# Fitting a nanobody to an actinomycete glyoxalase

The surface this nanobody covers on its target, a glyoxalase from Actinomycetes, is built from strands, neighbouring loops and a helix near the C-terminus. Aromatic side chains and prolines lie there among polar and charged groups.

Target sequence: MRIFRTYARVYATDLDAALSPLTALTGEPITTRFTMPNGLELATVGRILVVAGDERTLEPYRATSATLIVDDLDECQARLTRTGAEIVRGPQAAPTGRNLTARLPGGAQIEYVEWDEAQWERAGGRPAASNPS

Starting nanobody: EVQLVESGGGVVQPGGSLRLSCAASGFELISHNVYWYRQAAGIERELIASIELFEITKYVKSVKGRFTISRDNSENTMYLQMNSLRAEDTGLYYCATSELIRGGGFEIKHWGQGTLVTVSS

None of these binders was made or assayed, and all structures and binding effects are computed. Numbering is sequential along each chain and follows no antibody scheme. Each step is compared with the template, the best design up to that point.

## Step 1: L53→P and E107→Q

What follows from proline in CDR2 and glutamine in CDR3?

Prediction: Affinity is lower, and the template stays. Binder L53 rests against target F34 and T96, while binder E107 only grazes target R126. The variant cannot be placed reliably. Proline may cost packing or distort the loop, but the changes are not separated.

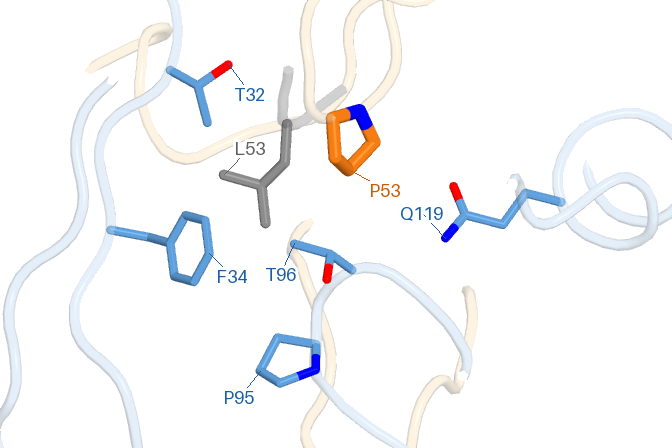
Binder L53→P near target F34 and T96, with the old side chain gray, the new one orange and target residues blue. These views use one predicted model apiece and draw its polar contacts as dashes; the text counts only contacts that most of the models share.

## Step 2: S50→N

How does asparagine fare at the start of CDR2?

Prediction: A loss, so serine remains. Binder S50 both touches and hydrogen-bonds to target W120. No dependable binding geometry emerges with asparagine, which is also polar but may be too large here.

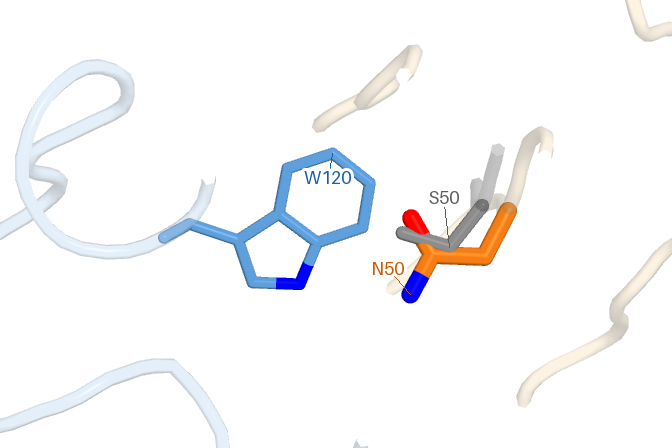
Binder S50→N beside target W120.

## Step 3: S31→R and L100→D

What do new charges in CDR1 and CDR3 do?

Prediction: A large loss, and neither is kept. Binder S31 skims target R33 and F34, whereas binder L100 lies against target M36, P37 and P95. The variant's placement is uncertain. Stripping water from aspartate beside that nonpolar patch is plausibly costly, though arginine may contribute.

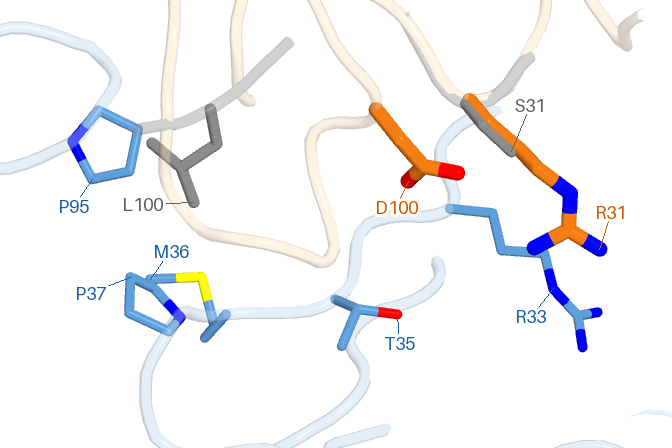
Binder L100→D and S31→R overlaid on the template's pose, with target R33, M36, P37 and P95.

## Step 4: Y59→N and R102→P

What if CDR2 takes an asparagine and CDR3 a proline?

Prediction: The pair is damaging and is dropped. Binder Y59 only brushes target E117, W120 and E121, and binder R102 has no lasting contact. The variant has no trustworthy pose, and these sparse contacts do not explain the loss.

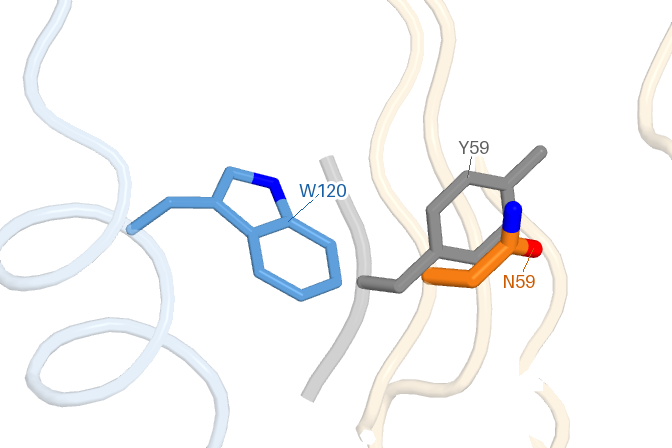
Binder Y59→N near target W120.

## Step 5: S50→L

How does leucine compare with serine in CDR2?

Prediction: Affinity is lower, leaving the template unchanged. Leucine's side chain cannot make serine's hydrogen bond to target W120, and its own contacts are uncertain. Since polar asparagine also loses, size may be the shared problem.

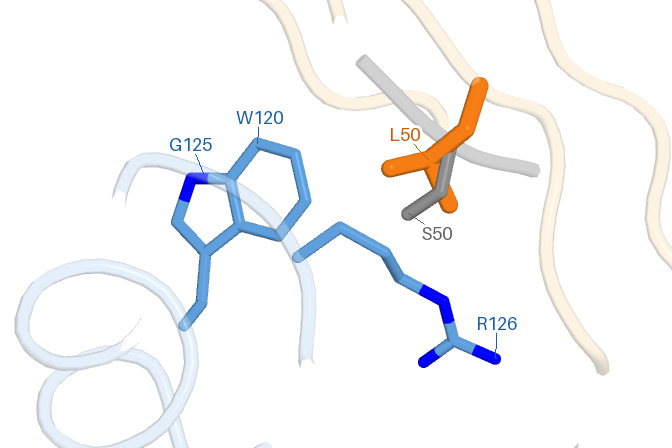
Binder S50→L with target W120, G125 and R126.

## Step 6: E52→M

What happens when methionine replaces a CDR2 glutamate?

Prediction: A gain, and E52→M enters the template. Glutamate hydrogen-bonds to target W120, while methionine nestles against both W115 and W120. A flexible, nonpolar side chain probably suits those rings better than a charge.

The pose also shifts. Binder Y35 and L47 now touch target A123, and binder Y37 hydrogen-bonds to its backbone. In exchange, binder I30 loses its backbone bond to target R33, and binder F54 leaves target L49 and V113.

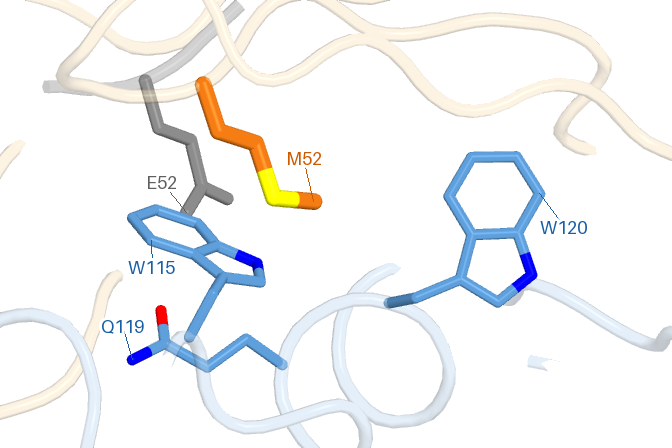
Binder E52→M with target W115, Q119 and W120.

## Step 7: F106→W

Does a larger aromatic ring in CDR3 matter?

Prediction: It is tolerated, with about the same affinity, and is not adopted. Binder F106 contacts target P95 and Q119; tryptophan instead hydrogen-bonds to the P95 backbone. Binder I56 loses contact with target F4, and binder N73 loses its hydrogen bond to the target I30 backbone, so the effects may cancel.

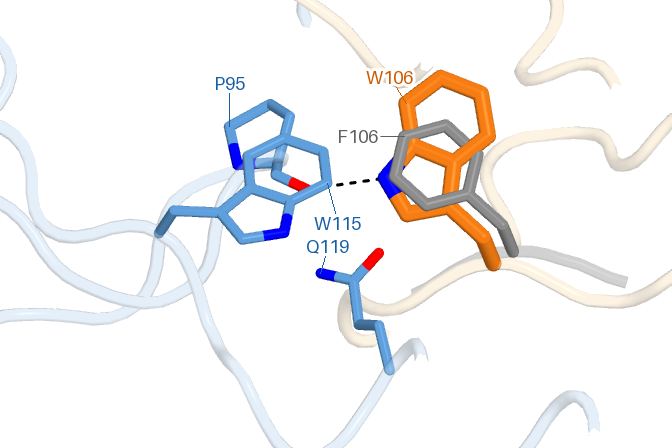
Binder F106→W with target P95, W115 and Q119.

## Step 8: I30→R and I56→T

What comes of making isoleucines in CDR1 and CDR2 polar?

Prediction: A loss, so both isoleucines stay. Binder I30 lies along target residues 30 to 33, and binder I56 meets target F4, I69 and W115. The variant settles into no convincing arrangement. Poorer nonpolar packing at either site could be responsible.

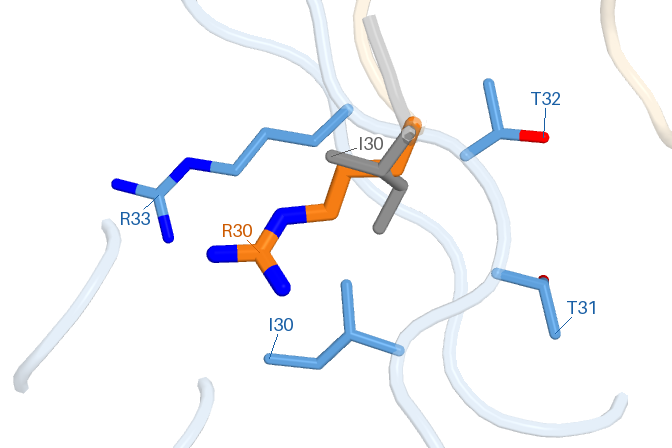
Binder I30→R beside target I30, T31, T32 and R33.

## Step 9: Y35→V and Y59→K

How does the design respond to replacing tyrosines in CDR1 and CDR2?

Prediction: Affinity is lower, and the pair is set aside. Binder Y35 sits against target A123, while binder Y59 scarcely reaches target W120. Valine may be too short to keep the A123 contact, but the pose is unreliable. Both damaging pairs that alter Y59 leave its own role open.

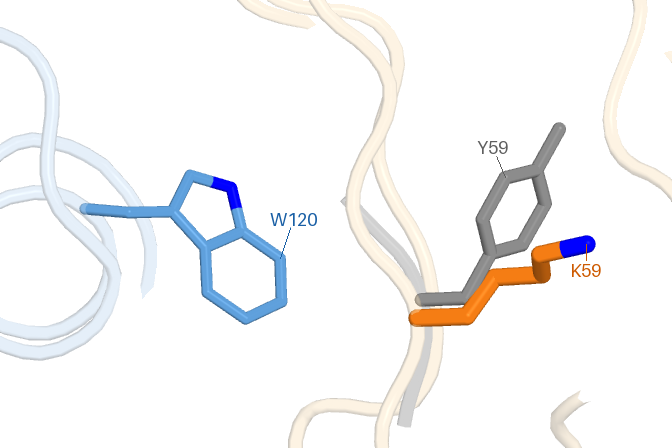
Binder Y59→K near target W120.

## Step 10: S31→T and G105→V

What do branched side chains do in CDR1 and CDR3?

Prediction: They are tolerated without a clear gain, and the template stands. Two glancing contacts become fuller: the binder's threonine meets target R33, and its valine meets target R122, where glycine only skimmed target P95 and Q119. Binder F106 also reaches target F34, but binder N73 loses its bond to the target I30 backbone. Added contact need not raise predicted affinity.

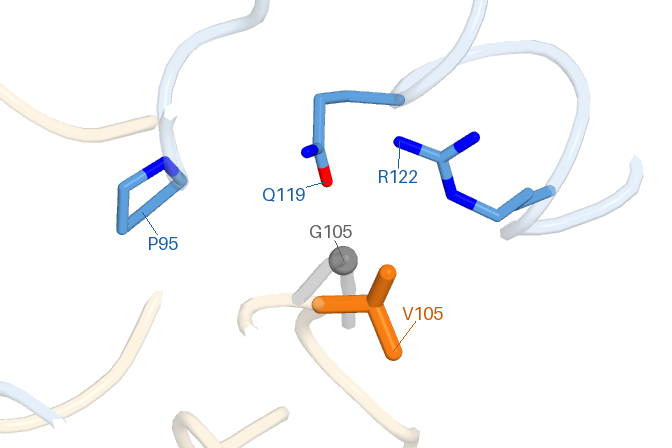
Binder G105→V with target P95, Q119 and R122.

## Step 11: L53→E and E55→R

What if CDR2 acquires one charge and reverses another?

Prediction: The pair is severely damaging and is discarded. Binder L53 fits against target T32, F34 and T96. Binder E55 touches target T31 and makes a backbone hydrogen bond with target R5. The variant's contacts cannot be trusted, but a carboxylate beside F34 or an arginine near the positive R5 could each be unfavorable.

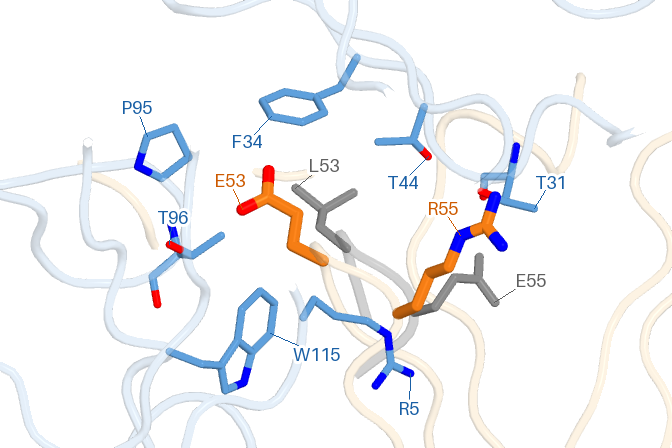
Binder E55→R and L53→E overlaid on the template's pose, with target R5, T31, F34 and T96.

## Step 12: M52→N and E55→G

How do two smaller residues fare in CDR2?

Prediction: A loss, so the template holds. Binder N52 keeps methionine's contact with target W115 but not W120. Binder G55 keeps the backbone bond with target R5 but gives up target T31.

Nearby contacts rearrange: binder N33 reaches target W115, for example, while binder L53 leaves target T96. Reduced packing is a likely cause, though neither change is isolated.

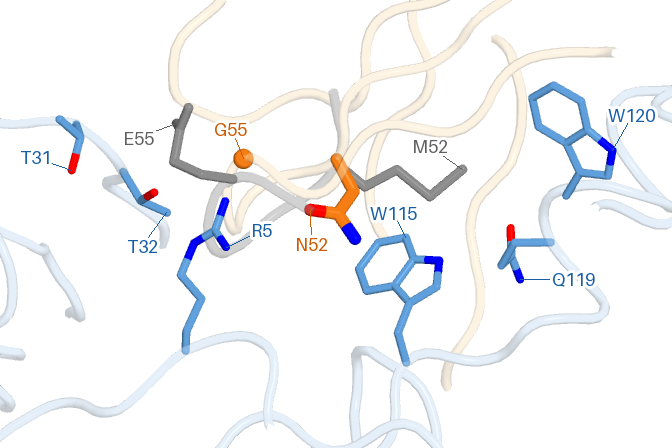
Binder M52→N and E55→G with target R5, T31, W115 and W120.

## Step 13: M52→L

What about leucine in place of the CDR2 methionine?

Prediction: Affinity is essentially unchanged, and methionine stays. Leucine touches the same target rings, W115 and W120, suggesting that nonpolar bulk matters more than exact shape. Among other adjustments, binder S50 trades packing against W120 for a hydrogen bond.

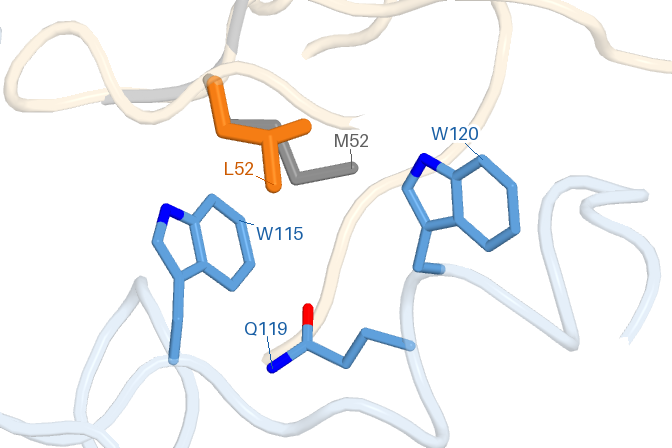
Binder M52→L with target W115, Q119 and W120.

## Step 14: L100→F and I101→L

What follows from reshaping two nonpolar neighbours in CDR3?

Prediction: Affinity is higher, and both changes join the template. Before, binder L100 touches target P95 and binder I101 has no stable partner. Afterward, binder F100 lies against target T32 and F34, and binder L101 covers target F34, M36 and P95. Fuller coverage of this largely nonpolar patch may explain the pair's gain.

CDR2 adjusts too: binder L53 gains a backbone hydrogen bond with target W115, and binder F54 regains target V113 while losing target T32 and T44.

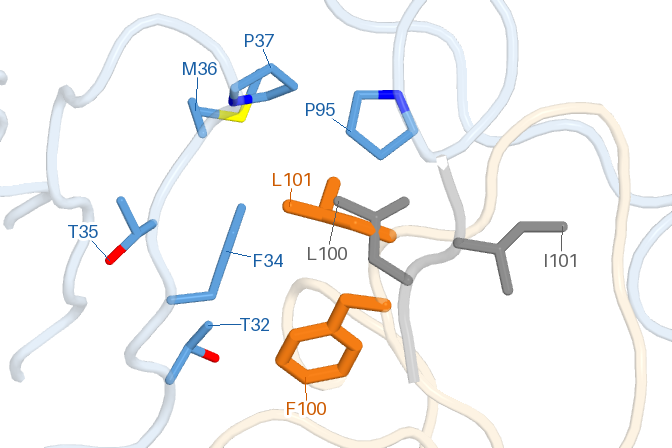
Binder L100→F and I101→L with target T32, F34, M36 and P95.

## Step 15: L101→Y and G103→R

What do tyrosine and arginine do in CDR3?

Prediction: The pair is advantageous and is carried forward. Binder L101 contacts target F34, M36 and P95, whereas Y101 rests on target P37 and P95. Aromatic rings often stack well against proline. Binder position 103 has no persistent contact before or after, but an indirect effect is possible, so the gain belongs to the pair.

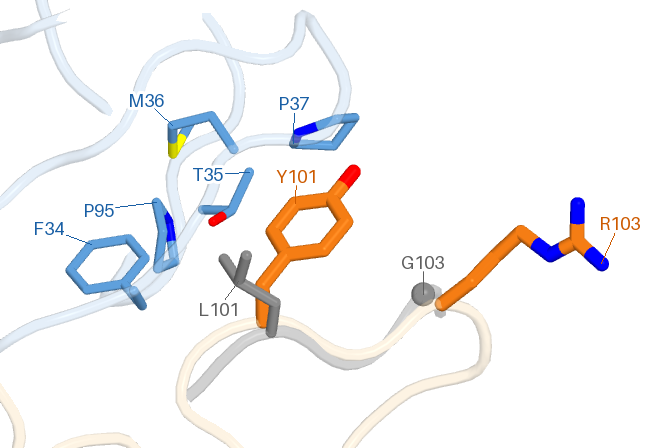
Binder L101→Y and G103→R with target F34, M36, P37 and P95.

## The resulting design

The best design carries E52→M, L100→F, I101→Y and G103→R. It shows a large predicted gain over the start, and its interface is modelled with confidence.

Final nanobody: EVQLVESGGGVVQPGGSLRLSCAASGFELISHNVYWYRQAAGIERELIASIMLFEITKYVKSVKGRFTISRDNSENTMYLQMNSLRAEDTGLYYCATSEFYRRGGFEIKHWGQGTLVTVSS

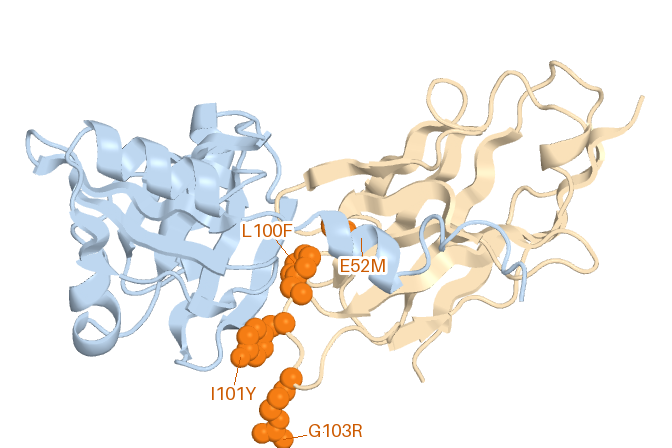
The whole final complex, with the target pale blue, the binder pale orange and side chains that differ from the start as orange spheres.

## What this target wants from a binder

The predictions favor covering two largely nonpolar patches. Near target W115 and W120, they prefer methionine or leucine at binder position 52 and a small serine at 50. Across target F34, P37 and P95, they favor binder F100 and Y101, although both arrive in paired steps.

The favored design also keeps nonpolar side chains at binder I30, L53, F54 and I56 against the target's strands and nearby loops. Binder Y35, Y37 and L47 gather around target A123. Binder F54 and E55 make backbone hydrogen bonds with target R5, and binder K58 forms a salt bridge with target E117. Support for these positions comes from modelled contacts and, for some, paired changes.

The predictions argue against asparagine or leucine at binder position 50 and, less directly, against making the nonpolar contacts polar. Both large predicted losses combine a new arginine with an acid replacing an interface leucine, at binder position 53 or 100, so those combinations are the clearest ones to avoid.